# Mutating a nanobody against a mitochondrial ssDNA-binding protein

The target is the mitochondrial single-stranded DNA-binding protein from Eurotiales.

Target sequence: MNTFASIRPTLRLAASAPTMAARSFSSSAARSVARMIITGRLGSEPELSATSTGQDIIRYSVGTSTGSRDKPHTSWFRVATFLPEGAQRDYILSLPKGTLVYLEGDASMRSYEDAEGRKQTSLSLVQRHLDVLKRGTSGEEESH

Starting nanobody, numbered sequentially: EVQLVESGGGLVQAGGSLRLSCVASGITGDLFLAAWYRQPPGNERDWVATIYREETKYADSVKGRFTVSRDNAKNTLYLQMNSLEPEDTATYYCWDYFLKIWGQGTLVTVSS

The predicted pose of the binder on its target:
Amino acid sequence: MNTFASIRPTLRLAASAPTMAARSFSSSAARSVARMIITGRLGSEPELSATSTGQDIIRYSVGTSTGSRDKPHTSWFRVATFLPEGAQRDYILSLPKGTLVYLEGDASMRSYEDAEGRKQTSLSLVQRHLDVLKRGTSGEEESH
Amino acid sequence: EVQLVESGGGLVQAGGSLRLSCVASGITGDLFLAAWYRQPPGNERDWVATIYREETKYADSVKGRFTVSRDNAKNTLYLQMNSLEPEDTATYYCWDYFLKIWGQGTLVTVSS
């Protein structure tokens, strides 16, 4: 029912609901998108890209663990986000390694040959939404 | 061998227009997060514009005159430059934020 409310001419940009009524709204899905939802832990502190006036790109990685305690497997996902200077940027940059996050991101899969001629596939995510579920422990060092 | 190759530079009179292209070769997939930079003669490389998903951002000096866009089917990033001024004279580079690679640049010269 709500589909008529979303048939506005602006639909060139709006995505609509799925399934039963599937992509049968259908011609409105002219542009493809891949989106992933991930809960996992930061693999390192988020870092700011160095540019003269474009230091608004933050990059980080999120690890997801599967498998048993004896044979764990971690998948690593590279993520970037565009955050202007301000409190939100400062907050993200303060997050320590191991912070548990909920991430929604747009996915891009790219394929290329490396310098050695091997086929590589690169998955990259652009952040749409990030929630911190449990802040990691900063300053956790072994003492001597 | 992944490369970004810029083209479309040249000599243009002040007030004129140019469209630069950056083609990613040796790689397939979308240019989700990419940028244009420029290096004026004898100066450091300056940020010009970034495309980030559906959003675009511009340096103050080019707002209203330059437009960045992309064509994913052609794996190409564009910079439409209008109302060019002599201060826009520079070598223009494209940059891919995930691959951390630069193009080789294309020279734009704006004569008065």

All structures and binding effects described here come from computational predictions, not measurements.

## Trial 1: T50→A, D96→Y, K100→R

In the nanobody's CDR3, D96 forms a salt bridge with target R110, while K100 sits near the similarly charged target R59. T50, in CDR2, has no steady contact.

The predicted effect is strongly negative, and no reliable pose emerges. A likely cause is that tyrosine removes the salt bridge while arginine keeps the repulsion. The starting design remains the incumbent, the best so far.

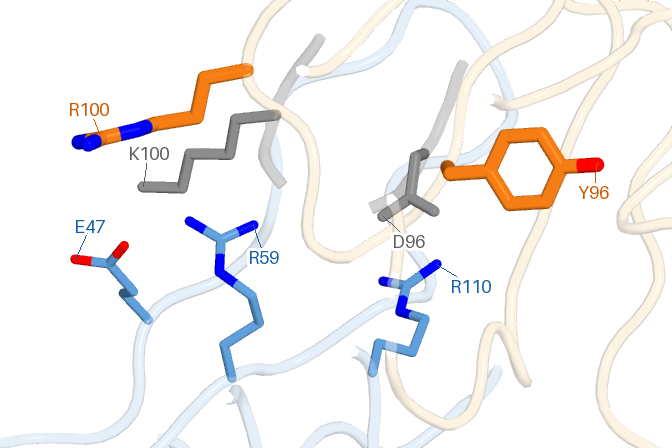
K100→R and D96→Y overlaid on the earlier pose, with old side chains gray, new ones orange, and target E47, R59 and R110 blue. These views use one predicted model apiece and draw its polar contacts as dashes; the text goes by what most predictions agree on, which may be fewer bonds.

## Trial 2: F32→L, E54→D, K100→E

F32, in CDR1, rests against target D106, A107, S108 and V126. E54, in CDR2, pairs with target R31, and K100 faces target R59.

This combination is expected to enhance affinity and becomes the incumbent. L32 keeps the same partners, and D54 trades its salt bridge for a glancing contact with target R128. E100 forms a salt bridge with target R59, which also gains a hydrogen bond to the backbone of binder Y97. Turning repulsion into attraction plausibly helps, though the mutation is not tested alone.

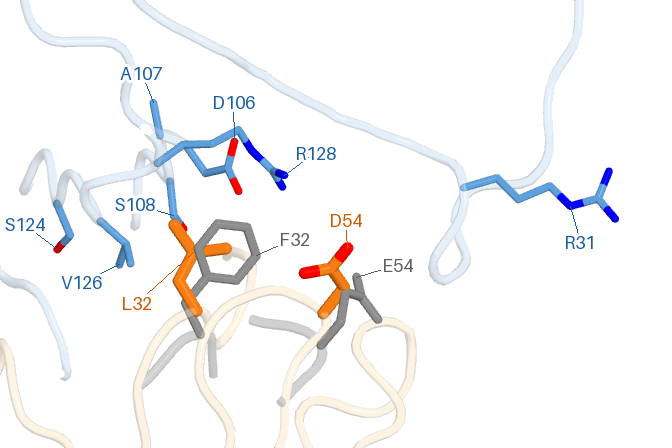
F32→L and E54→D with target R31, D106, S108, V126 and R128.

## Trial 3: L31→F, D54→G, E100→D

L31 and D54 only brush target R110 and R128, respectively. E100 holds the new salt bridge to target R59.

The variant is expected to be a much weaker binder, and its placement is uncertain. The shorter aspartate may struggle to reach target R59, and glycine may loosen CDR2.

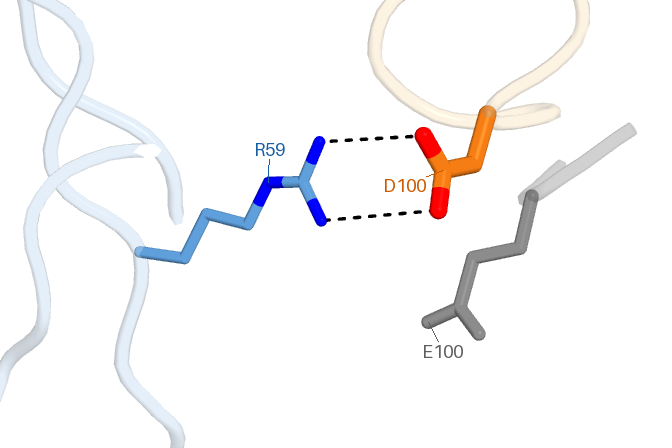
E100→D beside target R59.

## Trial 4: L33→I, Y52→D, F98→T

L33 touches target I57. Y52 lies against target T81, F82 and V126, hydrogen-bonding to T81 and the Q127 backbone. F98 covers target A80, S124 and V126.

These mutations are predicted to destabilize the complex severely, leaving no dependable pose. Replacing two aromatic rings with small polar groups probably strips away much of the packing against the target's strands.

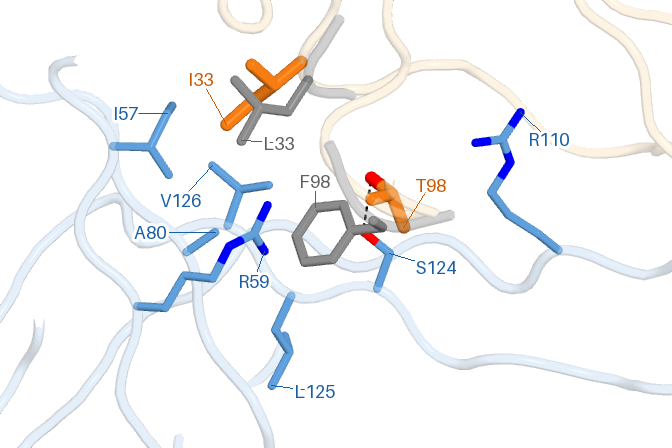
F98→T and L33→I with target I57, A80, S124 and V126.

## Trial 5: L31→P, Y52→M

L31 grazes target R110, while Y52 provides both packing and hydrogen bonds around target T81, F82 and Q127.

The predicted effect is positive, making this the incumbent. P31 still grazes target R110, and M52 leans on target F82 without tyrosine's hydrogen bonds. Binder L32 gains target L125, and binder R53 moves away from the like charge of target R128. That relief, or a CDR1 stiffened by proline, may outweigh the lost bonds.

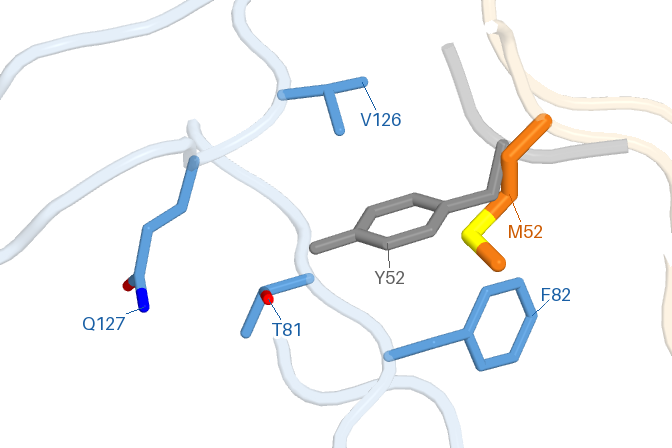
Y52→M with target T81, F82, V126 and Q127.

## Trial 6: G29→Y, L32→I

G29 skims target S108, M109 and R110. L32 spans two target strands, touching D106 through S108 and S124 through V126.

The pair is expected to reduce affinity sharply. Y29 finds no lasting partner, I32 retains only target V126, and nearby hydrogen bonds rearrange. Isoleucine's branch near the backbone may fit poorly here, or the bulky tyrosine may displace the loop.

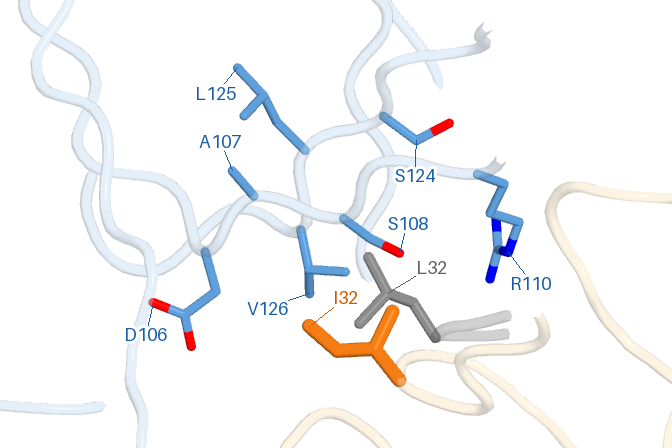
L32→I with target D106, A107, S108, S124, L125 and V126.

## Trial 7: Y97→R, L99→I, E100→G

Y97 contacts target Q55 and I57, and its backbone bonds to target R59. L99 lies along target R110, while E100 now only lightly touches target R59.

A much weaker binder is expected, with no settled pose. Placing an arginine near target R59 while removing an acid probably makes the local charge unfavorable.

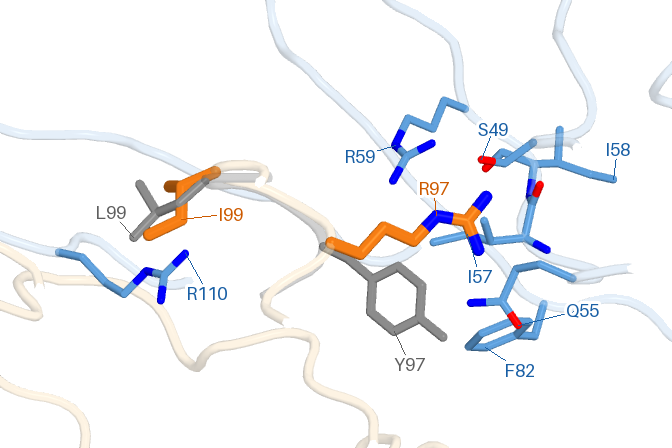
Y97→R and L99→I overlaid on the earlier pose, with target Q55, I57, R59 and R110.

## Trial 8: D96→F, F98→L, L99→H

D96 and L99 both hold target R110, one by charge and one by packing. F98 contacts target A80, S124 and V126, and its backbone bonds to target R78.

The predicted effect is heavily negative, and the nanobody cannot be placed reliably. Disturbing both contacts with target R110 could account for this, as could losing the ring at binder position 98.

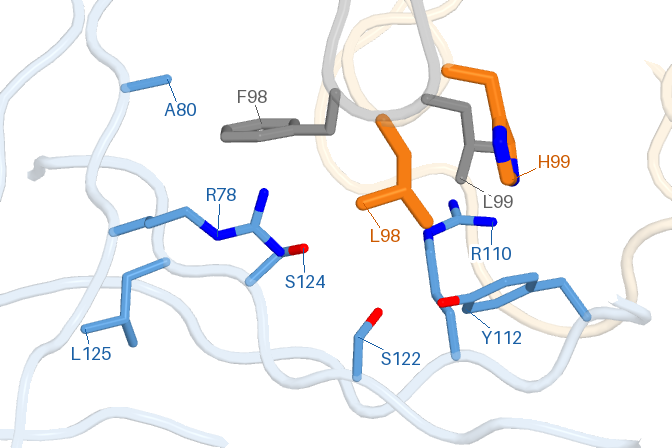
F98→L and L99→H with target R78, A80, R110 and S124.

## Trial 9: R53→K, D54→Y, Y97→R

In the incumbent, R53 just reaches target D106, and D54 forms a salt bridge with target R128. Y97 sits against target Q55 and I57.

The changes are predicted to destabilize the complex greatly, and no clear pose results. Removing an acid and adding a base likely suits this arginine-rich surface poorly.

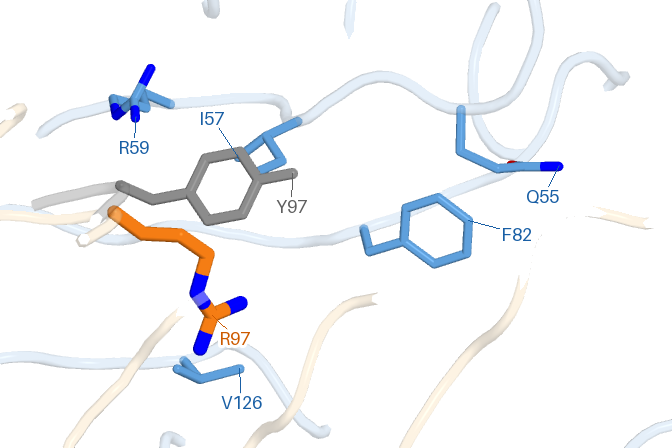
Y97→R with target Q55, I57 and R59.

## Trial 10: R53→L, L99→N

R53 has only marginal contact with target D106, whereas L99 presses against target R110.

These mutations are expected to reduce affinity substantially. Without a trustworthy pose the cause is uncertain, but polar asparagine may be a poor substitute for leucine along the arginine's hydrocarbon stem.

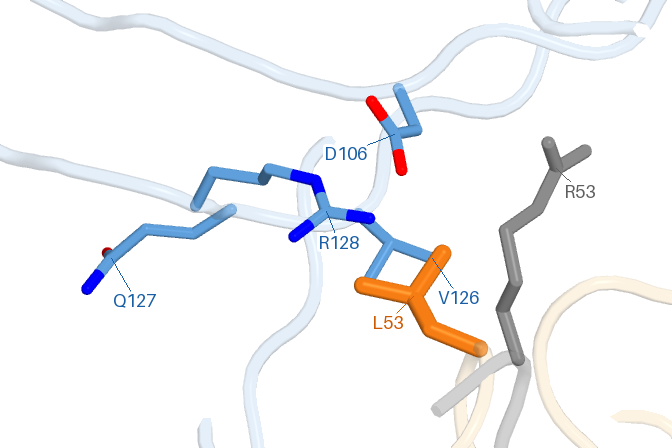
R53→L with target D106, V126, Q127 and R128.

## Trial 11: L32→F, M52→V, Y97→F

L32 bridges the target strands carrying S108 and V126. M52 touches target F82, and Y97 meets target Q55, I57 and R59.

The result is expected to be a far weaker binder. F32 leaves its patch and merely grazes target R110, V52 hardly reaches target V126, and F97 keeps only target I57. Losses in all three loops suggest that the whole nanobody shifts, so blame is hard to assign.

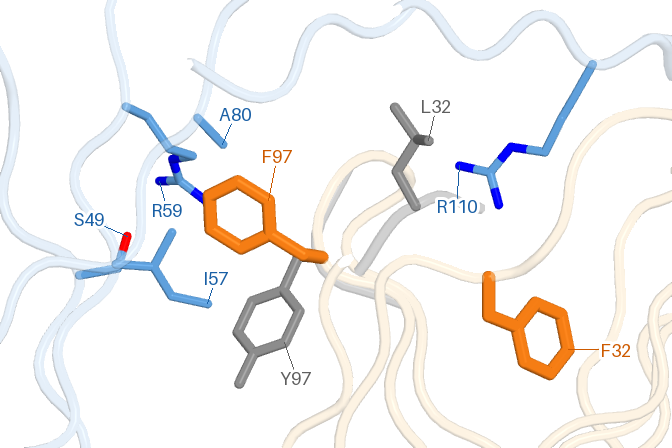
L32→F and Y97→F, with the earlier binder overlaid on the new pose, near target I57, R59 and R110.

## Trial 12: L33→F, T50→F, Y97→W

L33 contacts target I57 and V126, T50 brushes target Q55, and Y97 rests on target Q55 and I57.

The predicted effect is sharply negative, with no convincing pose. Three larger side chains converging on one region may overcrowd it.

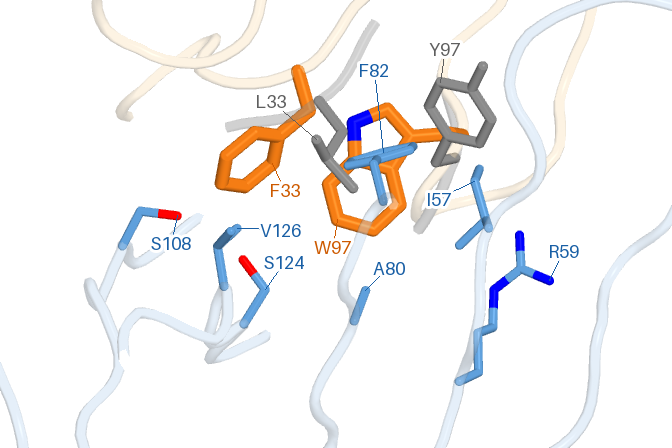
Y97→W and L33→F with target I57, R59, A80, F82 and V126.

## Trial 13: P31→F, L32→F, D54→G

P31 lightly touches target R110, L32 occupies its two-strand patch, and D54 pairs with target R128.

This set is expected to reduce affinity, though less drastically than the previous one. F31 remains peripheral, F32 stays on the patch but misses target S124 and L125, and G54 loses the salt bridge. Binder D30 also loses its backbone bond to target S108. The gains, including a salt bridge from binder R53 to target D106, apparently do not compensate.

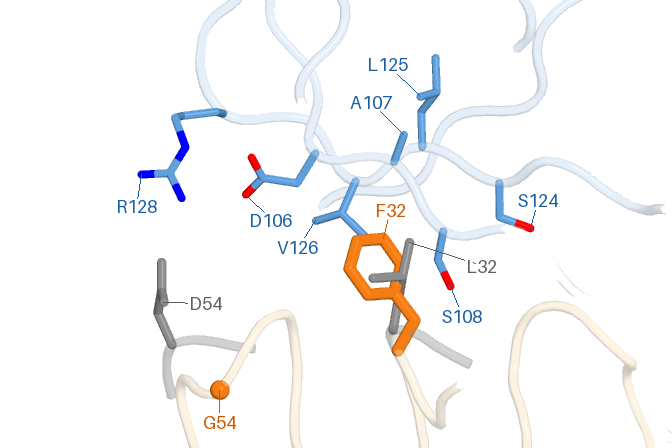
L32→F and D54→G with target D106, S108, S124, L125, V126 and R128.

## Trial 14: P31→L, L32→F, A34→M

Within CDR1, P31 skims target R110, L32 nestles around target S108 and V126, and A34 has no consistent partner.

Together they are predicted to destabilize the complex markedly. L31 and M34 only graze target R110. F32 keeps just target S108 from its patch and adds a backbone bond to target R110. Binder I27 and L99 lose their packing on target Y112 and R110, respectively, suggesting that the altered loop disturbs its neighbors.

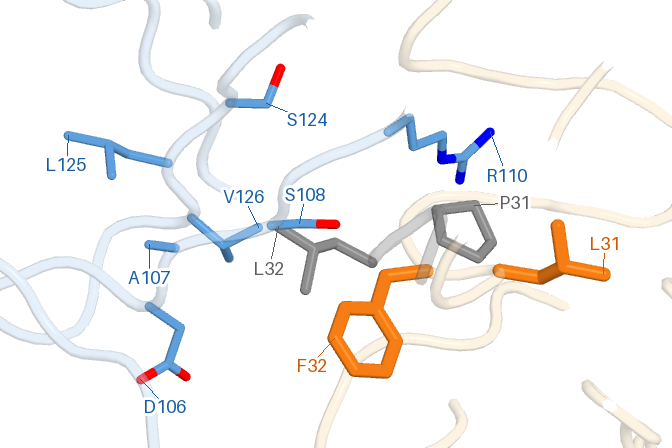
L32→F and P31→L with target S108, R110, S124 and V126.

## Trial 15: L33→I, A34→M, Y97→F

L33 touches target I57 and V126, while A34 makes no steady contact. Y97 lies against target Q55 and I57, with a backbone bond to target R59.

The variant is expected to be a stronger binder and becomes the incumbent. I33 keeps only target V126, and M34 has no steady partner, but F97 now packs against target S49, I57, R59 and A80. Binder T50 gains a hydrogen bond to target Q55, M52 reaches target V126, and R53 forms a salt bridge with target D106.

Dropping the hydroxyl may let the ring settle more snugly. However, each of these mutations also appears in an earlier, strongly unfavorable combination, so any benefit may depend on the accompanying residues.

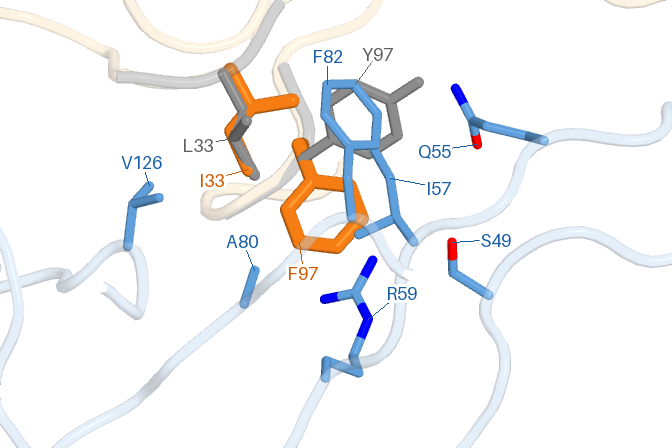
Y97→F and L33→I with target S49, Q55, I57, R59, A80 and V126.

## Trial 16: I33→P, L99→G

I33 rests against target V126, and L99 against target R110.

The predicted effect is strongly negative, and the pose is no longer well defined. Proline may distort the backbone beside binder L32, while glycine leaves no side chain to support target R110.

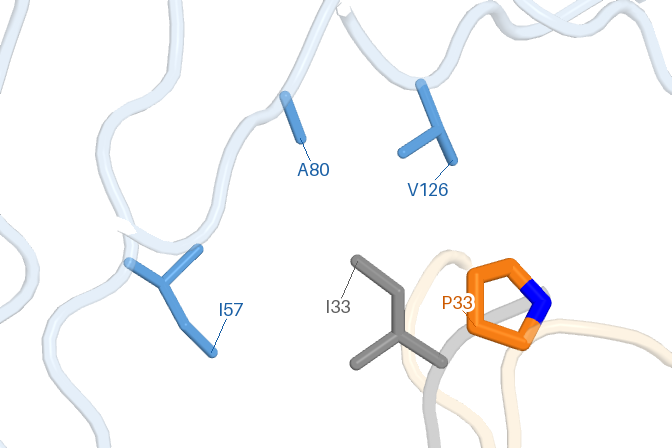
I33→P with target I57, A80 and V126.

## The resulting design

The best design overall comes from trial 15 and also carries the mutations of trials 2 and 5. It has a confidently predicted interface and is expected to be a much stronger binder than the starting nanobody.

Final sequence: EVQLVESGGGLVQAGGSLRLSCVASGITGDPLIMAWYRQPPGNERDWVATIMRDETKYADSVKGRFTVSRDNAKNTLYLQMNSLEPEDTATYYCWDFFLEIWGQGTLVTVSS

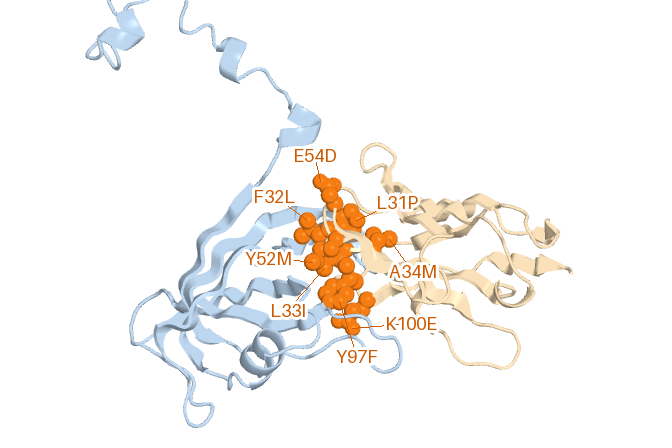
The whole final complex, with the target pale blue, the binder pale orange, and side chains that differ from the start as orange spheres.

## What this target wants

The predictions favor nonpolar side chains laid across the target's strands, with acids facing its arginines. Because mutations always come in groups here, preferences at single positions are inferences.

In CDR3, they favor D96 and L99 together on target R110, and glutamate at 100 opposite target R59. Phenylalanines at 97 and 98 cover the surface around target I57, A80 and S124.

In CDR1, they favor leucine at 32 between the target's S108 and V126 strands, flanked by P31 and I33. Binder I27 packs against target R110 and Y112, and T28 bonds backbone to backbone with target S111, though neither is varied. In CDR2, the favored set is flexible M52 on target F82 and V126, small polar T50 at target Q55, R53 at target D106, and an acid retained at 54.

The predictions argue against positive charge near target R59, losing the acid at binder position 96, and small or polar replacements at 98 and 99. Extra bulk is no shortcut either: every combination that introduces an aromatic ring at binder position 29, 31, 32, 33 or 50 is predicted to weaken binding.